# Shaping a nanobody against ribosome-binding factor A

A phenylalanine sits in a loop of Borreliaceae ribosome-binding factor A, just ahead of a strand, offering a binder its broad, water-avoiding ring. The binder here is a 119-residue nanobody. All structures are computed, so every effect on binding is a prediction rather than a measurement.

Target sequence: MYKNIKKFKLESFIAQEIGNLIVSGGIKDPRIHSFLTVVKVEFSKDLINAKVFMGSIKEGASLDNAVKALNNAKGFIQSQIIKRIKVRSTPKLLFVKDDSLSKSFYVNKLIEGLNTTREN

Starting nanobody: QVQLVESGGGLVQAGGSLRLSCTASGRTSSLNGTAWFRQAPGKEREFLATVNLISGSTYYMDSVKGRFTISRDKGKNTVYLQMDSLKPEDTAVYYCTARAGAYGPVYYWGQGTQVTVSS

The predicted pose of the binder on its target:
């Protein structure tokens, strides 16, 4: 019970910090562009590992390259997160792609001409 | 609220050049990235290029790398797409989009500008 409350808070915090690193340009790899989005973070039951689901409003090769770059940079990303959560270690991160955002956003934008789309 | 307006589209012969502009107005201080997409009739929307409005870093899809250049002005309110060595297959409606927020971002879109490349 208490670990589940901590786990949920950590998942949200890690998602936010990865988003901040991407937006700020803190990861020096051109494949990690500002239009990448953290969809969710899911911890393993033992809190040793975490999957980071990455999306983009455009699926395909751009997202694949970005996920490869993020996995290559996961050591750096983990070190930045440790500084913020003030624990001895973070879970080991595995970045994976999630295409649900691009499909939903594409249909909605073309139909309504909306100047705004929220992800979730 | 942010509004985006694309301009600079038109008719051009193959091998020619065009420069598209995307001008943002409204609450633009929260924008962190701008990208260009295009959509040809009967085809899916295609991502082309993006610029990070904080770092200035750019990214291009292979289909346009070396021919297209994304850039921004100093005020970050206008982003350009310079398109060189244009081909008939570049014919499409070109859209800019801008992003605000880090987690749970909001996306803004323009109405598009037509580019037609004749042979």
């Amino acid at each position: 019970m208490y670990k589940n409350i901590k786990k949920f808070k950590l998942e949200s915090f890690i998602a936010q910090e990865i988003g901040n690193l991407i937006v700020s340009g803190g990861i020096k790899d051109p494949r990690i562009h500002s239009f990448l989005t953290v969809v969710k973070v899911e911890f393993s039951k033992d809190l040793i590992n975490a999957k980071v689901f990455m999306g983009s409003i455009k699926e395909g090769a751009s997202l694949d390259n970005a996920v490869k770059a993020l996995n290559n940079a996961k050591g750096f990303i983990q070190s930045q997160i440790i500084k913020r959560i003030k624990v001895r270690s973070t879970p080991k991160l595995l970045f994976v792609k999630d295409d649900s955002l691009s499909k939903s956003f594409y249909v909605n934008k073309l139909i309504e001409g909306l100047n705004t789309t929220r992800e979730n | 609220q942010v509004q985006l307006v694309e301009s600079g589209g038109g008719l051009v012969q193959a091998g020619g050049s065009l420069r598209l502009s995307c001008t943002a107005s409204g609450r633009t201080s929260s924008l962190n990235g701008t990208a260009w997409f295009r959509q040809a009739p009967g085809k899916e929307r295609e991502f082309l290029a993006t610029v990070n409005l904080i770092s200035g870093s750019t990214y291009y899809m292979d289909s346009v790398k070396g021919r297209f250049t994304i850039s921004r002005d100093k005020g970050k309110n206008t982003v350009y797409l310079q398109m060189d060595s244009l081909k008939p297959e570049d014919t499409a409606v070109y859209y800019c989009t801008a992003r605000a927020g880090a987690y749970g971002p909001v996306y803004y879109w323009g109405q598009g500008t037509q580019v037609t490349v004749s042979s």

Numbering runs sequentially along each chain, not by an antibody scheme. That phenylalanine is target F35, initially contacted by nanobody A35, T97, R99 and Y107. Replacements always belong to the nanobody, and each candidate is compared with the parent sequence, the best design up to that point.

## I54T/T97I/Y108L

What does I54T/T97I/Y108L do? It is predicted to weaken binding. In the parent, CDR2's I54 rests against target V23 and S24, while CDR3's T97 meets target F35 and Y108 grazes target T116. Threonine offers less nonpolar surface than isoleucine, but without a reliable pose the cause stays open.

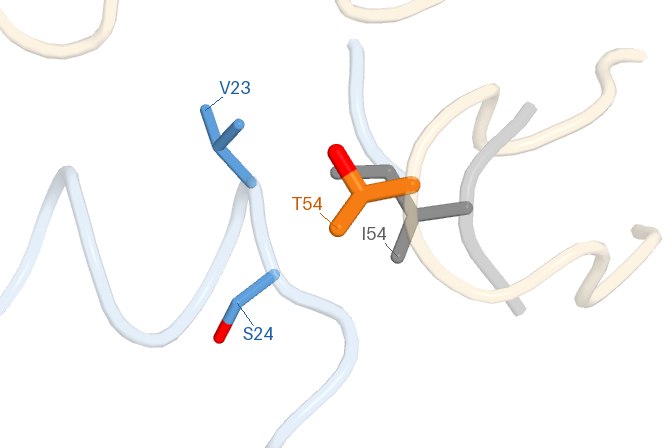
I54T beside target V23 and S24, with the old side chain gray, the new one orange and target residues blue. Throughout, dashed lines are the polar contacts of just the one model drawn; the discussion ignores those that don't recur across predictions.

## N32S/G33A/Y107L

How does N32S/G33A/Y107L fare? It is predicted to weaken binding sharply, and its placement is uncertain. In CDR1, N32 contacts target V23 and G33 brushes target S34 and F35. CDR3's Y107 lies against target F35 and I57 and hydrogen-bonds to target T37. Leucine lacks both ring and hydroxyl, a plausible cost.

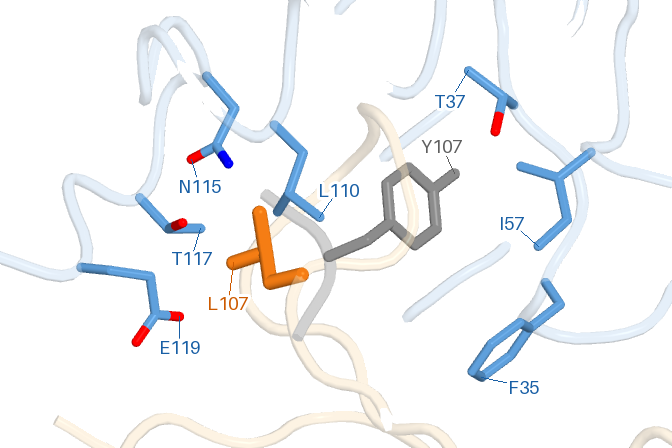
Y107L near target F35, T37 and I57.

## Y107F

And Y107F alone? This too is predicted to weaken binding. The ring still meets target F35 and I57, but the hydrogen bond to target T37 disappears, suggesting that the hydroxyl helps in this parent.

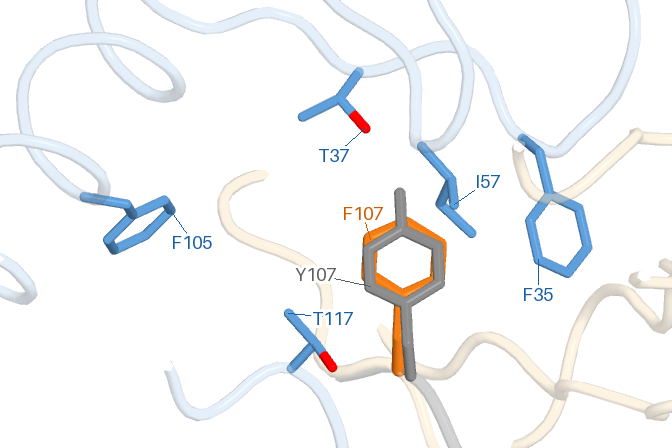
Y107F with target F35, T37 and I57.

## N52G

What follows from N52G in CDR2? The replacement is predicted to strengthen binding. Asparagine hydrogen-bonds to the backbone of target V23 and leans on target S34, whereas glycine only skims S34. Lost contacts cannot explain a gain, though the site may be cramped. N52G enters the parent sequence.

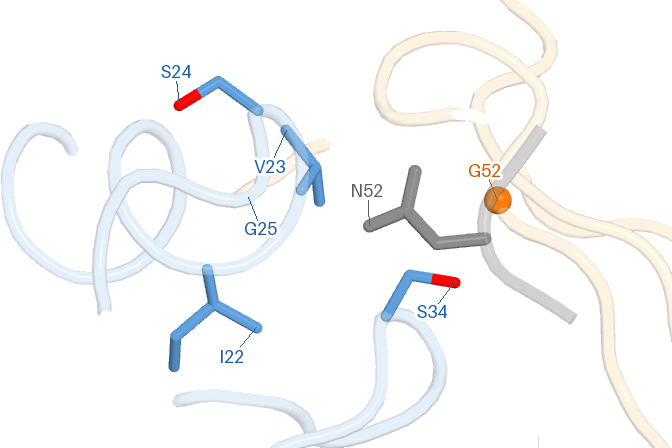
N52G near target V23 and S34.

## T28D/V106A/Y108L

Where does T28D/V106A/Y108L lead? It is predicted to weaken binding greatly, with no trustworthy pose. CDR1's T28 has no lasting contact, while CDR3's V106 touches target R118 and Y108 hardly reaches target T116. These sparse contacts leave the loss unexplained.

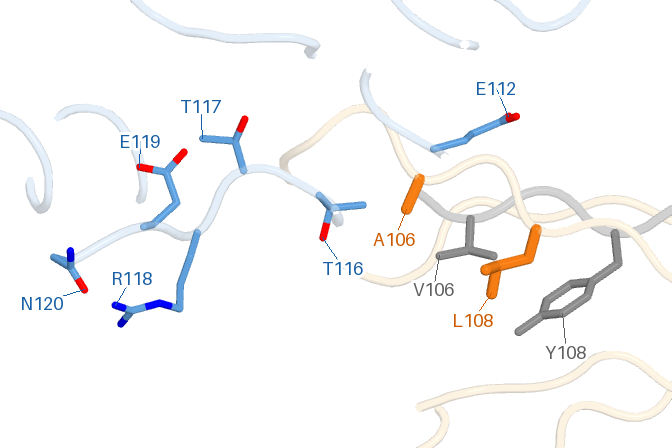
V106A and Y108L near target T116 and R118.

## G52L/S55R/A102N

What about G52L/S55R/A102N? The trio is predicted to weaken binding severely and cannot be placed reliably. In CDR2, G52 skims target S34 and S55 skims target V23 through G25. CDR3's A102 sits against target helix residues G19 and N20. All three side chains grow, so crowding is possible.

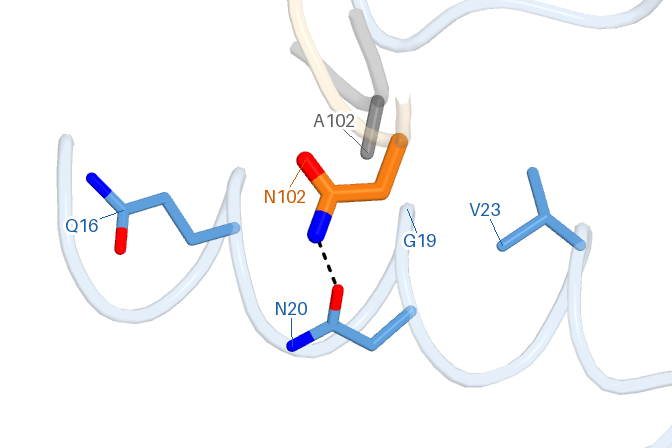
A102N facing target G19, N20 and V23.

## T97W

What happens with T97W? It is predicted to weaken binding. Threonine contacts target F35, but tryptophan meets target I57 instead, and the nanobody shifts. Its A35 and Y107 lose target F35, and its T50 loses target H33. The bulky indole appears to displace its neighbors.

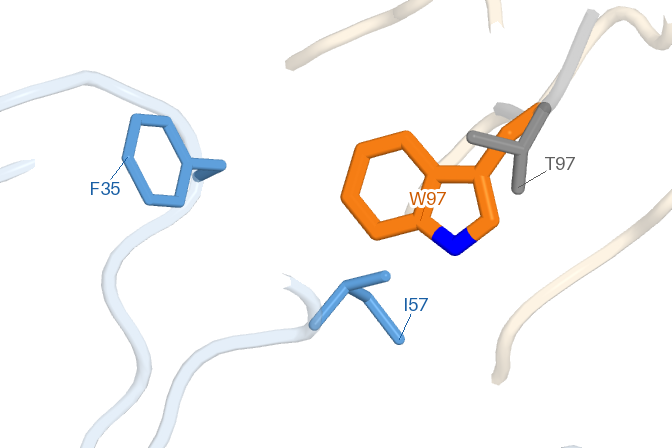
T97W with target F35 and I57.

## Y107V

How does Y107V compare? It is predicted to weaken binding substantially, leaving no dependable pose. Short, branched valine probably cannot cover target F35 and I57 as a ring does, and it has no hydroxyl for target T37.

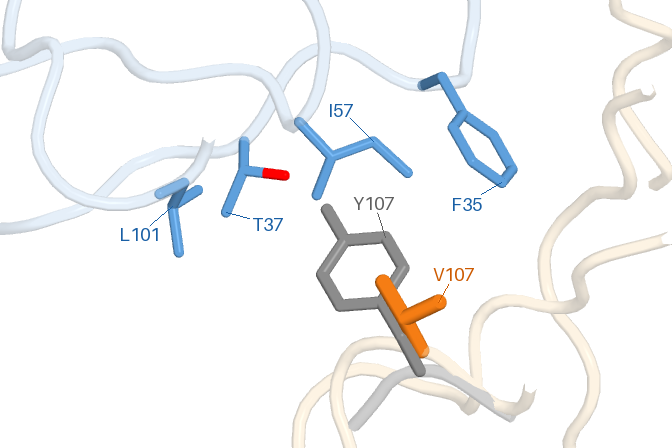
Y107V laid onto the parent's pose, near target F35, T37 and I57.

## S30N/A35G/Y107K

What comes of S30N/A35G/Y107K? This candidate is predicted to weaken binding heavily, and its pose is unresolved. CDR1's S30 has no stable contact, but A35 and Y107 both touch target F35. Removing a methyl and exchanging a ring for a charge may strip that patch of nonpolar cover.

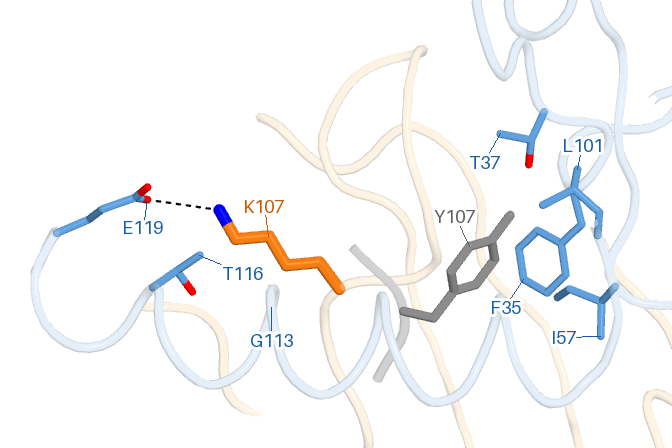
Y107K near target F35, T37 and I57.

## V106I

Does V106I matter? It is predicted to leave binding essentially unchanged. Position 106 loses its contact with target R118, while framework E44 gains a salt bridge to target K58 and Y107 reaches target F105. Contacts can evidently rearrange without net benefit, and the parent stays.

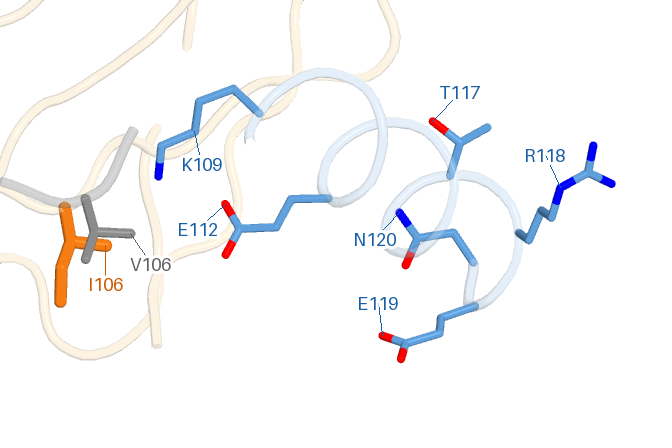
V106I near target T117 and R118.

## L31N/G52R/I54R

What is the effect of L31N/G52R/I54R? It is predicted to weaken binding markedly, with no credible placement. CDR1's L31 lacks a regular partner, while G52 and I54 lie beside target S34 and S24, respectively. Two long, charged arginines may not fit there.

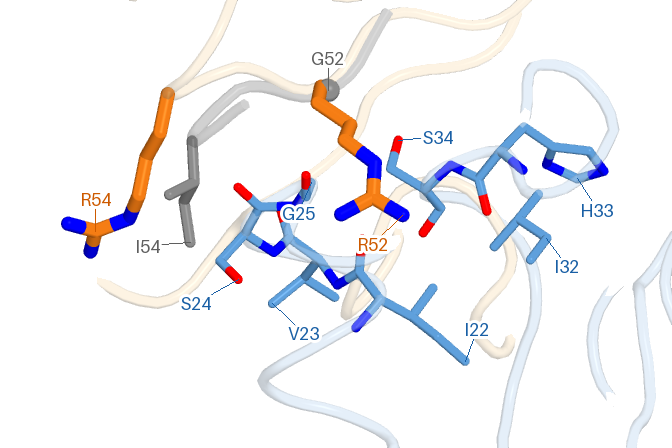
G52R and I54R laid onto the parent's pose, near target V23, S24 and S34.

## Y59F

What does Y59F change in CDR2? Predicted binding stays about level. Either ring rests on target H33, so the hydroxyl seems dispensable here. The parent keeps tyrosine.

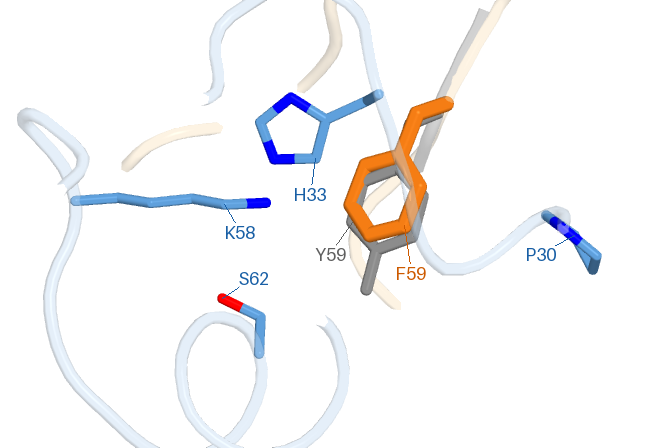
Y59F beside target H33.

## S30R/G33D/Y107F

How does S30R/G33D/Y107F turn out? It is predicted to weaken binding. R30 finds no steady partner, D33 presses on target S34 and F35, and nanobody T50 moves from target H33 to F35. F107 adds contact with target F105 but forfeits the bond to target T37. Since Y107F alone is also unfavorable, aspartate's effect is unclear.

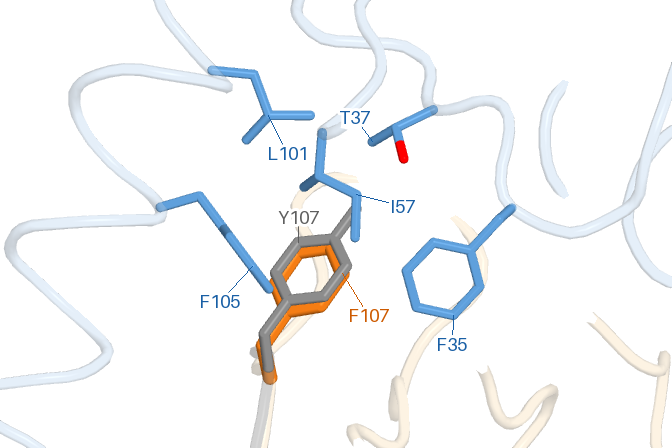
Y107F among target F35, T37, I57 and F105.

## N32V/G33A/V106I

What does N32V/G33A/V106I bring? It is predicted to strengthen binding greatly, and all three replacements carry forward. V32 keeps contact with target V23, now pairing two nonpolar side chains. A33 settles against target S34 and F35, where glycine only brushed F35. I106 lets go of target R118.

The pose shifts, bringing framework F37, E44 and F47 to target F35, K58 and E59, respectively. Nanobody R99 loses its bond to the target L36 backbone, and P105 leaves target T37. Because V106I alone is neutral, the CDR1 pair is the likelier source of the gain.

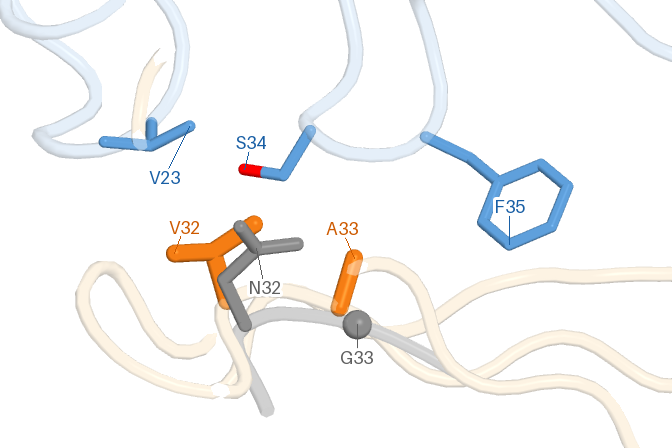
N32V and G33A with target V23, S34 and F35.

## A98G/G104P/Y107F

What happens when CDR3 takes A98G/G104P/Y107F? The combination is predicted to strengthen binding and becomes the parent sequence. Position 98 still only grazes target F35. P104 gives up glycine's backbone hydrogen bond to target V38, and F107 keeps target F35 and I57 but loses the bond to T37.

Elsewhere, nanobody F47 gains target H33 and a backbone bond with target K58, and G52's backbone bonds to target S34. Nanobody Y59 loses target S62, and R99 loses target T37. Proline may stiffen the loop usefully, but no replacement is isolated. Y107F, costly alone, can thus belong to a favorable combination.

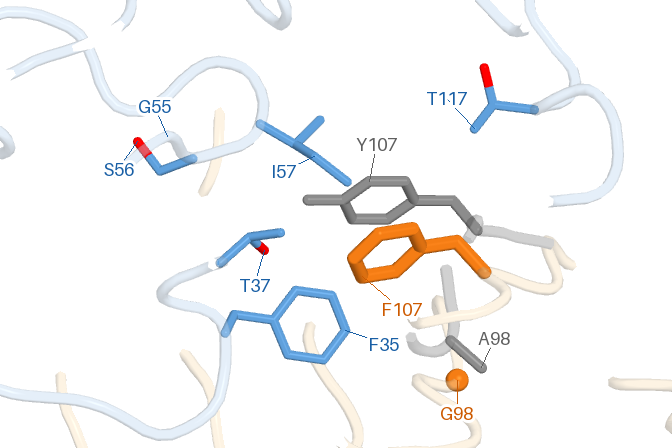
Y107F and A98G near target F35, T37 and I57.

## V32N/A33G/T34M

What results from V32N/A33G/T34M in CDR1? It is predicted to weaken binding considerably. N32 still touches target V23, but G33 only skims target S34 and F35, and M34, like threonine, scarcely reaches F35. As the pose shifts, nanobody Y103 gains a bond to the target V39 backbone, while F37 loses target F35 and F47 loses target H33 and its bond with K58. This supports the V32/A33 pair, although T34M may contribute.

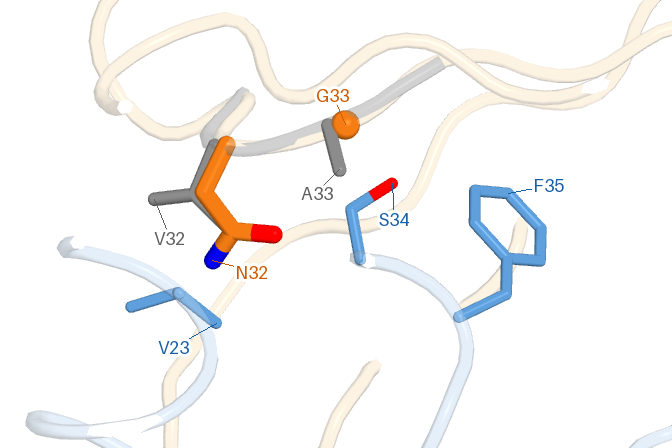
A33G and V32N beside target V23, S34 and F35.

## R99L/Y103Q/P105V

How does CDR3 respond to R99L/Y103Q/P105V? The set is predicted to weaken binding drastically, with no convincing pose. R99 touches target V23 and F35 and hydrogen-bonds to the backbone of target S34 and L36. Y103 covers target A15, Q16 and V38, and P105 meets target T37. Leucine's side chain cannot make those bonds and glutamine has no ring, so several losses may add up.

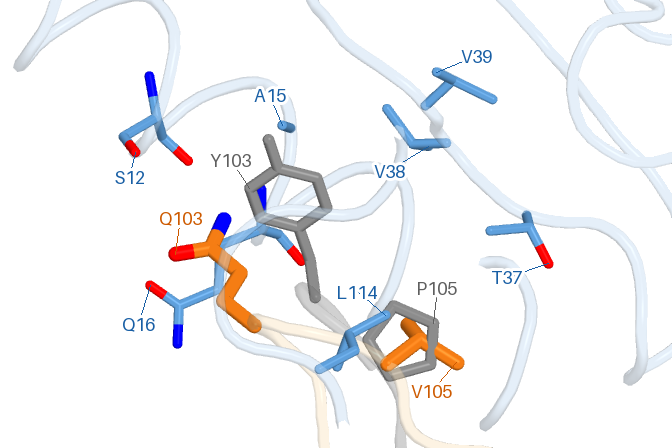
Y103Q and P105V laid onto the parent's pose, near target A15, Q16, T37 and V38.

## T50L/P104K/F107Y

Where does T50L/P104K/F107Y land? It is predicted to weaken binding. In CDR2, L50 keeps target H33 and F35 and adds K58, but lacks threonine's hydrogen bond to target S34. K104, like proline, has no steady partner, and Y107 regains target T37. The nanobody shifts: F47 and Y59 now lean on target K58, but F37 loses target F35, F47 loses target H33, and E44's salt bridge breaks. One restored bond apparently cannot offset the rest.

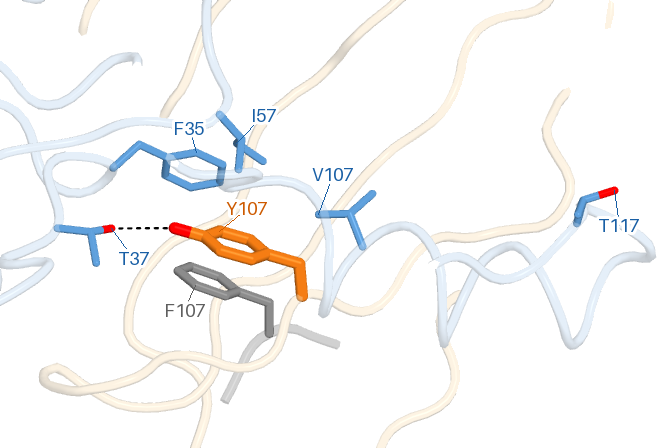
F107Y with target F35, T37 and I57.

## What the target wants

The best design carries N32V/G33A/N52G/A98G/G104P/V106I/Y107F. It has a confidently modeled interface and is predicted to bind far more strongly than the start.

Final nanobody: QVQLVESGGGLVQAGGSLRLSCTASGRTSSLVATAWFRQAPGKEREFLATVGLISGSTYYMDSVKGRFTISRDKGKNTVYLQMDSLKPEDTAVYYCTGRAGAYPPIFYWGQGTQVTVSS

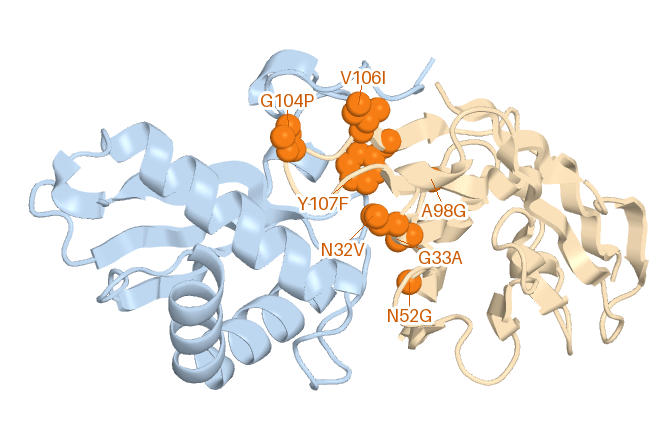
The final complex, with the target pale blue, the nanobody pale orange and side chains that differ from the start as orange spheres.

The predictions favor enclosing target F35 with compact nanobody side chains at A33, A35, T50 and T97, together with the rings of F37 and F107. Position 107 appears to need an aromatic residue, while the value of its hydroxyl seems to depend on context. Nonpolar V32 and I54 suit target V23, with glycine preferred at nanobody position 52.

The favored models also keep nanobody R99 bonded to the target's loop backbone, small A102 and aromatic Y103 against its helix, and rings at 47 and 59 on target H33, though most of these are never varied alone. The predictions argue against bulk at 97, loss of the ring at 107 and, less certainly, large side chains at 52.